# Side-chain swaps in a minibinder facing a DUF982 protein

An arginine stood out on one helix of the target, a DUF982 domain-containing protein from Rhizobiaceae. It offered a long stem for packing and a positively charged tip, in a site that mixed hydrophobic and acidic side chains.

Target sequence: MSARPFSPVWVTLPGRPPRRVDSAFEALECLMGGWPITTHSTYRRAVQACRDAIDGFVPATKAREAFLAAARTIGATTSTKPAKHHDIAAAARASKGAFDGIVQL

Starting minibinder, 84 residues: PSKEYKEVIRLGEEFIEKAKSLSNEERIKELERIIEELSKKANDEETKIAISDLKIGLRFIKRRGFEIGVNFLKLSIEEMRAKQ

Modelled complex:
Amino acid sequence: MSARPFSPVWVTLPGRPPRRVDSAFEALECLMGGWPITTHSTYRRAVQACRDAIDGFVPATKAREAFLAAARTIGATTSTKPAKHHDIAAAARASKGAFDGIVQL
Amino acid sequence: PSKEYKEVIRLGEEFIEKAKSLSNEERIKELERIIEELSKKANDEETKIAISDLKIGLRFIKRRGFEIGVNFLKLSIEEMRAKQ
């Protein structure tokens, strides 16, 4: 069973540090691990596209596109470049300060 | 849907319930056993796809923990039952 790699994307959910996603399996992990809103059709399409890519029925780029559409629907920030070091530190401080004792991601 | 497809649903649901009282090590071994048994009998594409979903659930249990794996397995089984 292949993870089905694709060109990395950095996804930032509100109040959380950026996360690198570089495969259909990792995209599916994000969708299954506390995704903010699961009732939009883009969520269902992303889940299905990631599963289909893992199974080899669609290209990994279809999973990537569907995942990004689901991320846009919930207002997540996406980038094709890694977050800069100071941006990561600021996001981590904000999450820690607002979340004293609860882990996000 | 084939007899083998229905068996994936049955063993998947049985696993989810049984696994509540298992350690994570035991969950992994049990799901591996179930996948192996089902794979030996699978003779149609829909059953093979259903088994692949169990393998994805297993990978979640190994890498992220039981809760994420069960969330995925429950979603997958709901979809399998809807296709019956």

That arginine was R51. The binder met the site with its third and fourth helices, and each candidate made swaps in the best binder so far, called the parent sequence. All structures and binding outcomes here were predictions, with no affinity experiments behind them.

## I to Y at position 56

The Y56 variant's predicted engagement with the target faded sharply. In the parent sequence, I56 on helix 3 packed against target M1 and I54. Tyrosine left no reliable bound arrangement, perhaps because its ring was too bulky.

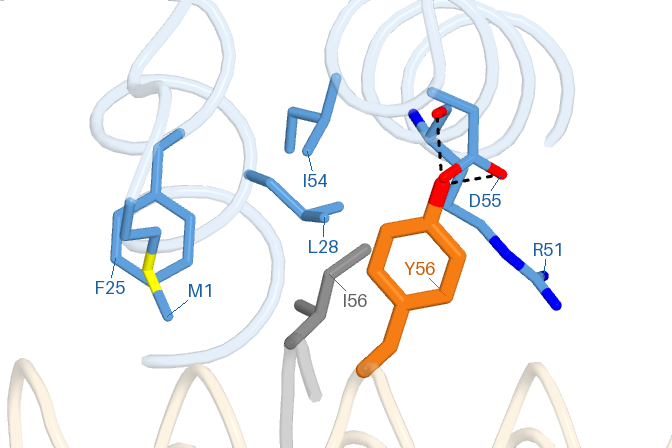
I to Y at position 56 near target M1 and I54, with the old side chain gray, the new one orange and target residues blue. The close-ups each come from a single predicted structure, whose polar contacts are dashed; the text follows the consensus of the predictions, so the two can differ.

## P to M at position 1, K to E at 48, I to A at 68

These swaps left the modelled hold far looser, with no dependable pose. Binder P1 and K48 had made no lasting target contact, while I68 on helix 4 touched target G33. Alanine may have fallen short of that loop, though it was not tested alone.

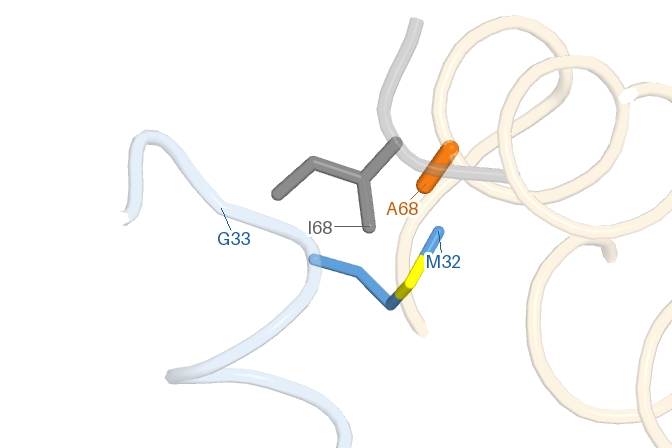
I to A at position 68 near target M32 and G33.

## S to I at position 52

For predicted binding, I52 was detrimental, and its placement was uncertain. Binder S52 had hydrogen-bonded to target D55. Isoleucine lacks a hydroxyl and probably put a greasy group beside that carboxylate.

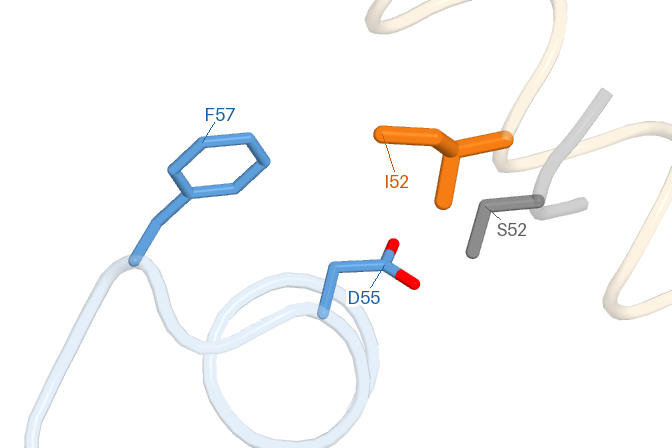
S to I at position 52 near target D55 and F57.

## I to P at position 56, L to E at 75, S to L at 76

Carrying these swaps, the binder was predicted to bind much worse and found no convincing pose. Binder I56 and L75 had packed on target I54 and V47 respectively, while S76 only grazed target R51. Proline could have bent helix 3, and glutamate could have spoiled a hydrophobic contact.

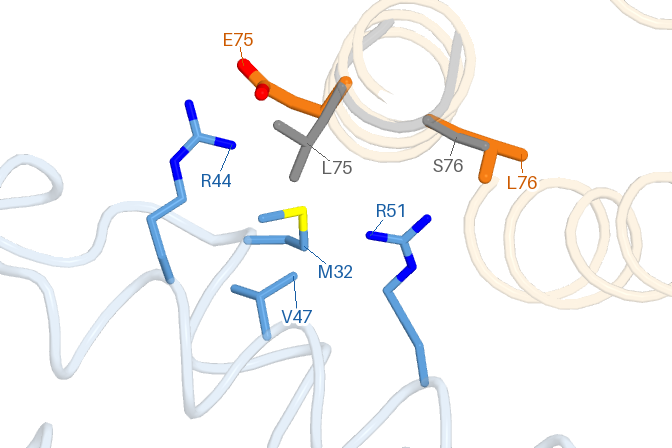
L to E at position 75 and S to L at 76, overlaid on the parent's pose, near target V47 and R51.

## K to L at position 55, I to R at 56, F to L at 60

This variant looked like a far worse binder in the model, with no trustworthy placement. Binder K55 and I56 had touched target M1, and F60 had covered target F25, L28, E29 and M32. A charge at hydrophobic position 56 was a plausible cause, but the effects were inseparable.

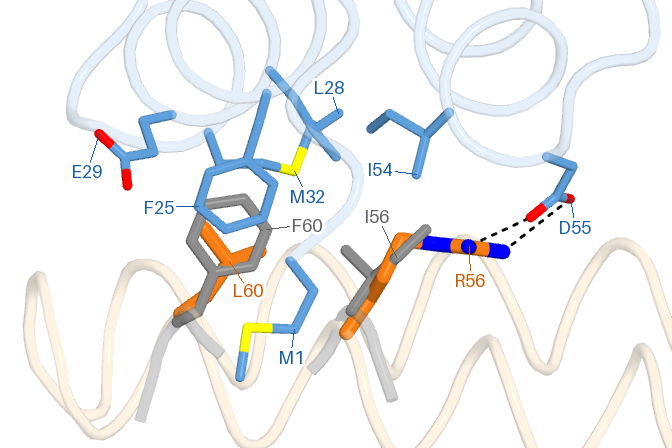
I to R at position 56 and F to L at 60 near target M1, F25 and I54.

## I to W at position 56, R to L at 59

The computed verdict was strongly unfavorable, and the pose was unresolved. Binder R59 had rested on target F25. Leucine shortened that reach, while tryptophan may have crowded target M1 and I54, where isoleucine had fitted.

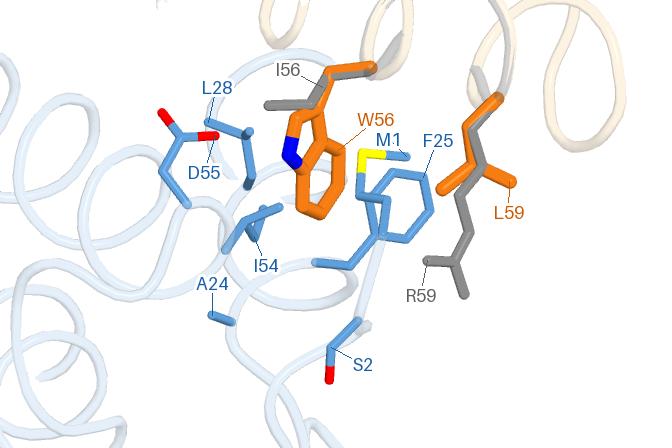
I to W at position 56 and R to L at 59, overlaid on the parent's pose, near target M1, F25 and I54.

## E to K at position 45, I to E at 68

This candidate's engagement likely faded, as the model also gave no firm pose. Binder E45 had only brushed target F57. Replacing I68 put an acid by target G33 and near the acidic E29, possibly a poor match, though either swap could have mattered.

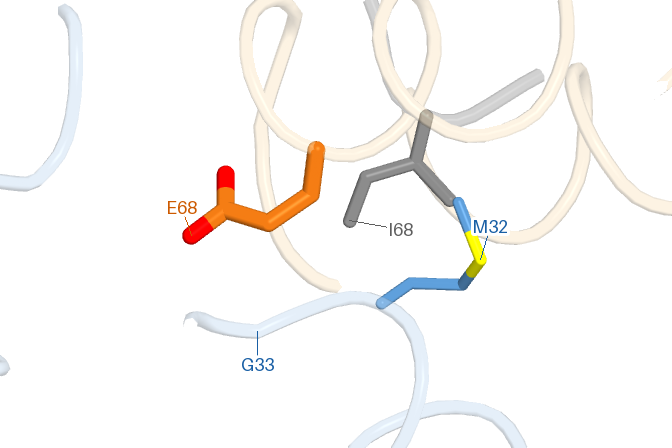
I to E at position 68 near target M32 and G33.

## R to M at position 59

M59 left the predicted hold much tighter. Arginine had packed on target F25, whereas methionine reached both F25 and M1. Binder I68 also gained contact with target E29 and M32. A flexible, uncharged chain apparently suited this hydrophobic corner, and the candidate became the parent sequence.

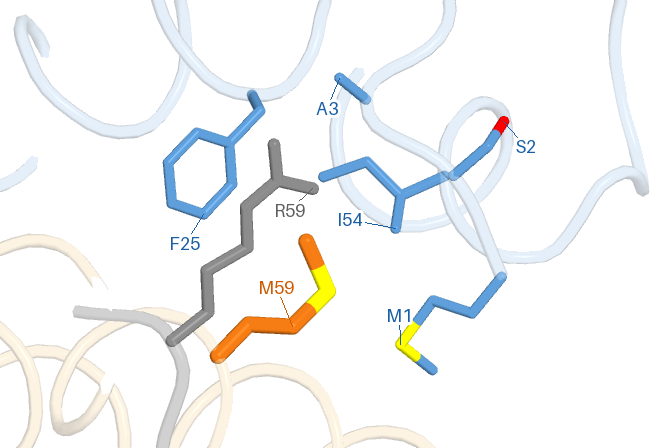
R to M at position 59 near target M1 and F25.

## I to Y at position 56, alongside M59

For modelled binding, Y56 was highly detrimental. In this parent, I56 lay against target M1, R51 and I54. Tyrosine again left no credible pose, suggesting a poor fit whichever neighbor occupied position 59.

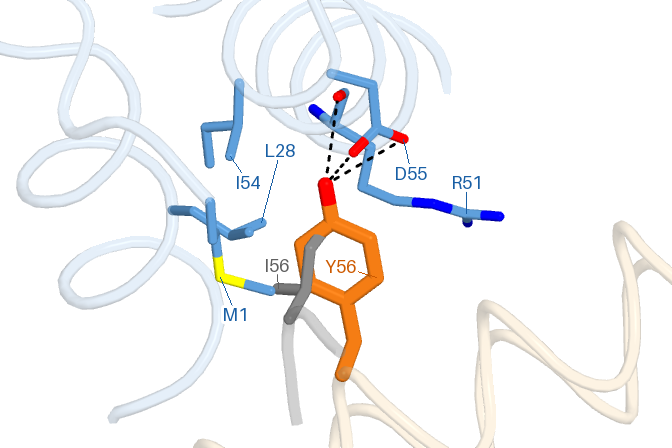
I to Y at position 56 near target M1, R51 and I54.

## F to W at position 60

Carrying W60, the binder was expected to bind far worse than the parent sequence. F60 had packed on target F25, L28 and E29. The model could not place the variant reliably, perhaps because the larger ring overfilled the space against that helix.

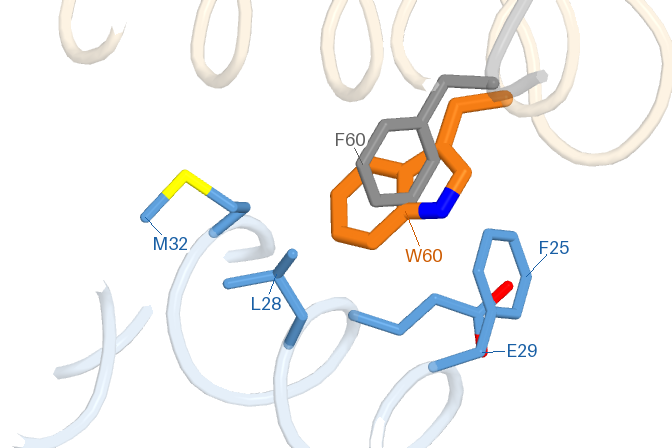
F to W at position 60 near target F25, L28 and E29.

## I to M at position 61, R to N at 63

This variant looked like a much worse binder in prediction, with no settled pose. Binder I61 had no persistent target contact, but R63 lay against target F25. Asparagine may have been too short, or methionine may have disturbed the binder's own packing.

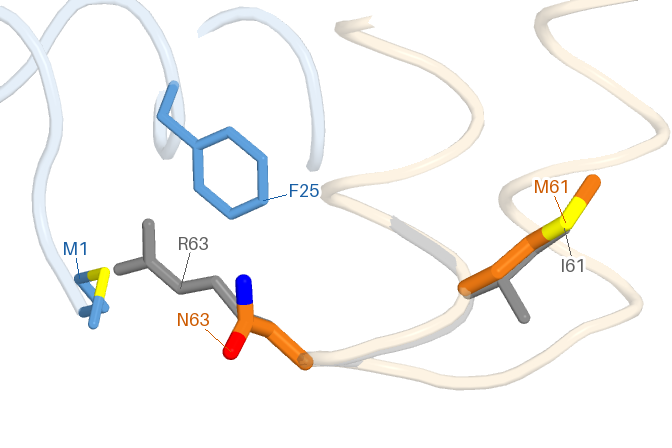
I to M at position 61 and R to N at 63 near target M1 and F25.

## I to W at position 49, D to Y at 53, M to F at 59

The predicted verdict was heavily unfavorable, and no clear complex emerged. Binder I49 had skimmed target F57, D53 had formed a salt bridge with target R51, and M59 had packed on target M1 and F25. The rings added bulk and removed the bridging acid, and either change could have hurt.

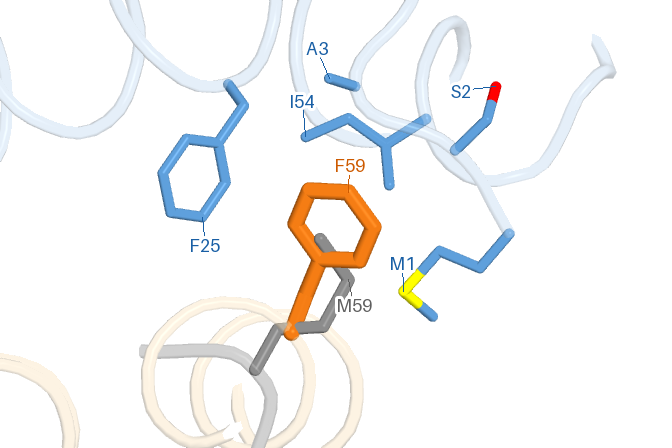
M to F at position 59 near target M1 and F25.

## K to S at position 55, M to F at 59

This candidate's computed engagement faded steeply, leaving its pose uncertain. Both original side chains had touched target M1. Serine offered less reach, and rigid phenylalanine may have fitted less readily than methionine, although F59 was never tested alone.

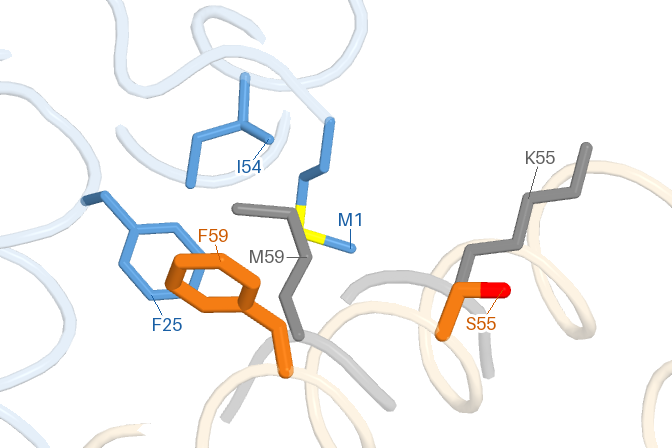
K to S at position 55 and M to F at 59 near target M1 and F25.

## G to A at position 69, F to Y at 72

These swaps left the modelled hold tighter. Binder F72 had packed on target L28, M32 and R51. Tyrosine kept L28 and M32 and hydrogen-bonded to R51. Neither residue at position 69 made steady target contact, but alanine may have stabilized helix 4, so the credit could not be divided. Both swaps entered the parent sequence.

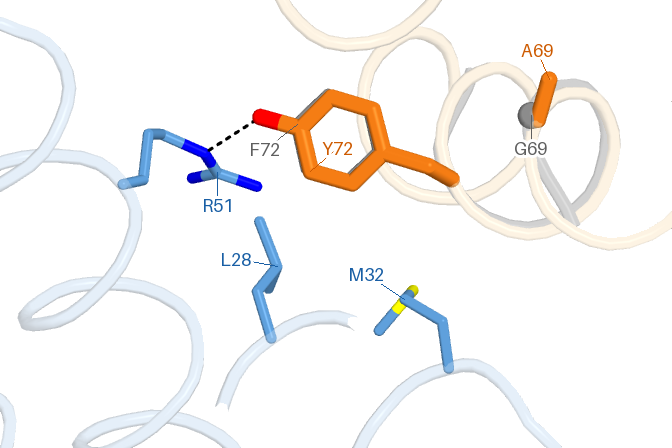
G to A at position 69 and F to Y at 72 near target L28, M32 and R51.

## D to P at position 53

For expected binding, P53 was detrimental. Binder D53 had paired with target R51 despite sitting near the like-charged target D55. Proline kept no steady target contact. The lost salt bridge, strain in helix 3, or both probably outweighed any relief from repulsion.

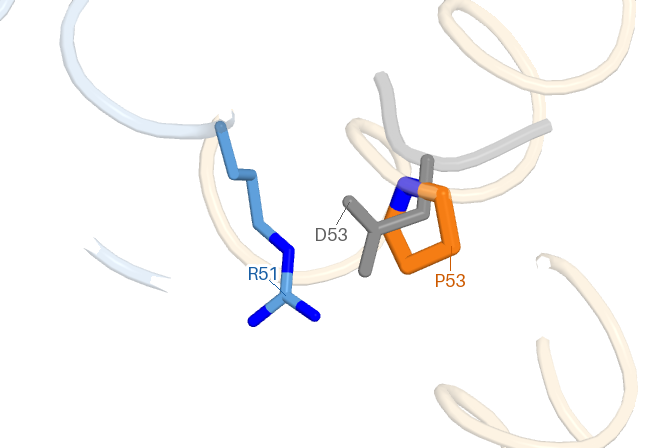
D to P at position 53 near target R51.

## F to Y at position 60, I to V at 68, Y to K at 72

Carrying these swaps, the binder was predicted to bind far worse and lacked a reliable pose. Binder F60 and Y72 had shared target L28, while I68 touched target E29 and M32. Lysine replaced a packing ring with a positive charge near target R51, one plausible problem among the changes.

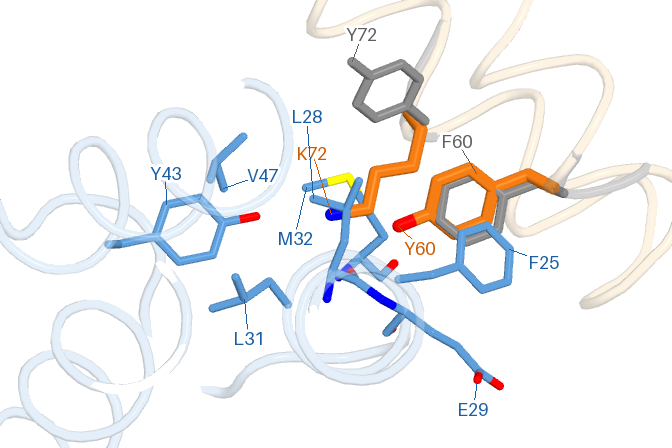
F to Y at position 60 and Y to K at 72, overlaid on the parent's pose, near target F25, L28 and M32.

## F to R at position 60, R to H at 64, N to W at 71

The modelled variant looked like a far worse binder and could not be placed with confidence. Binder F60 had packed on target F25 and L28, R64 had salt-bridged target E29, and N71 had hydrogen-bonded to the backbone of target M32. Each new side chain seemed ill suited to its predecessor's role.

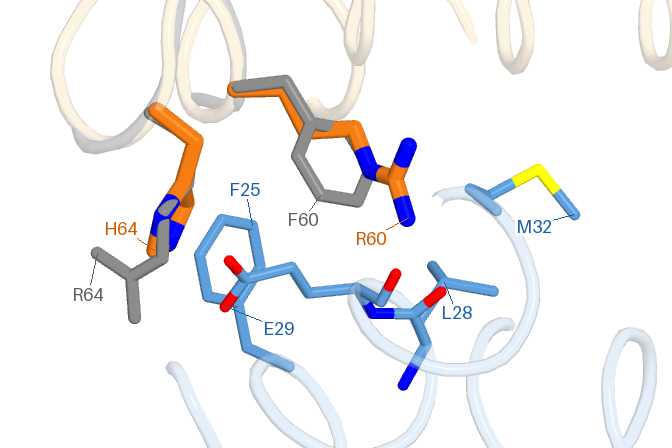
F to R at position 60 and R to H at 64, overlaid on the parent's pose, near target F25, L28 and E29.

## I to Q at position 56, A to G at 69, Y to F at 72

The computed verdict was markedly unfavorable, with no dependable pose. G69 and F72 restored an earlier parent that had docked well, although without the tyrosine's hydrogen bond to target R51. Suspicion therefore fell on polar Q56, where isoleucine had packed against target M1, R51 and I54.

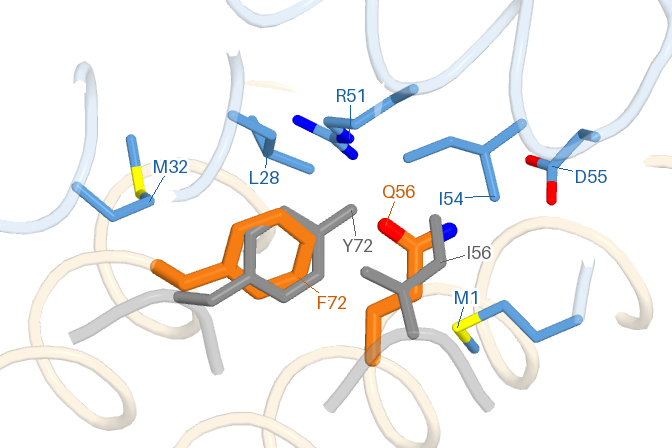
I to Q at position 56 and Y to F at 72 near target L28, R51 and I54.

## M to R at position 59, F to L at 60, I to Y at 68

This variant's predicted engagement intensified. Binder R59 kept methionine's contacts with target M1 and F25. L60 retained target F25 but lost L28 and E29, while Y68 added target G33 to E29 and M32.

Elsewhere, binder R63 gained a salt bridge to target E29, and Y72 reached target V47. Binder D53 went from bridging target R51 to packing on it, K55 left target M1, and R64 left target F25. The larger Y68 may have complemented the smaller L60, but no swap was isolated. The whole set was kept.

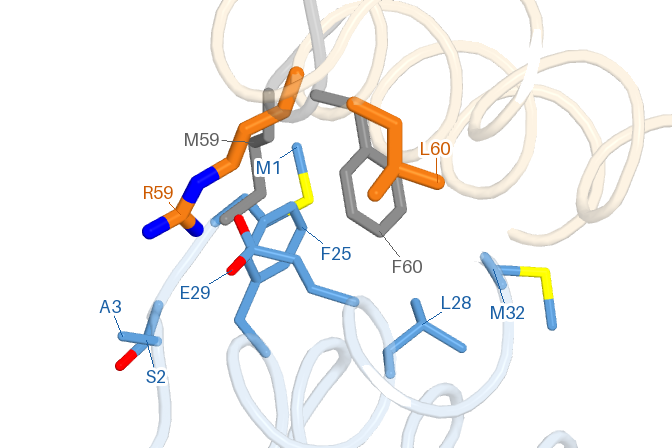
M to R at position 59 and F to L at 60 near target M1, F25 and L28.

## The best design and what the predictions favored

That last candidate was the best overall, with a confidently modelled interface and far better predicted binding than the start. It differed from the start by L60, Y68, A69 and Y72.

Final sequence: PSKEYKEVIRLGEEFIEKAKSLSNEERIKELERIIEELSKKANDEETKIAISDLKIGLRLIKRRGFEYAVNYLKLSIEEMRAKQ

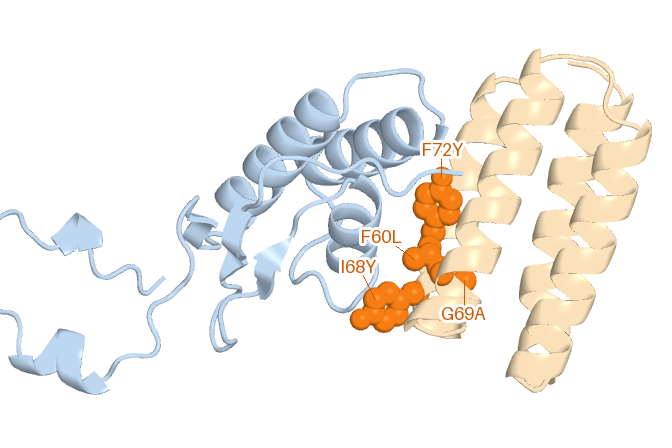
The whole final complex, with the target pale blue, the binder pale orange and side chains differing from the start as orange spheres.

On binder helix 3, the predictions favored isoleucine at position 56 against target M1, R51 and I54, since every candidate that replaced it fared much worse. Position 59 suited a long, flexible chain over target M1 and F25. Methionine won when tested alone, though arginine served in the final combination. Position 60 suited phenylalanine or, in that combination, leucine.

On helix 4, the favored design set Y68 against target E29, M32 and G33, Y72 against target L28, M32, V47 and R51, and L75 against target Y43 and V47. Its polar contacts paired binder S52 with target D55, R63 and R64 with target E29, N71 with the backbone of target M32, and E79 with target R51.

The predictions argued against tyrosine at position 56, tryptophan at 60, isoleucine at 52 and proline at 53. Less directly, they discouraged polar residues at 56, phenylalanine at 59, small or acidic residues at 68, and charges in place of the packing side chains at 60, 72 and 75.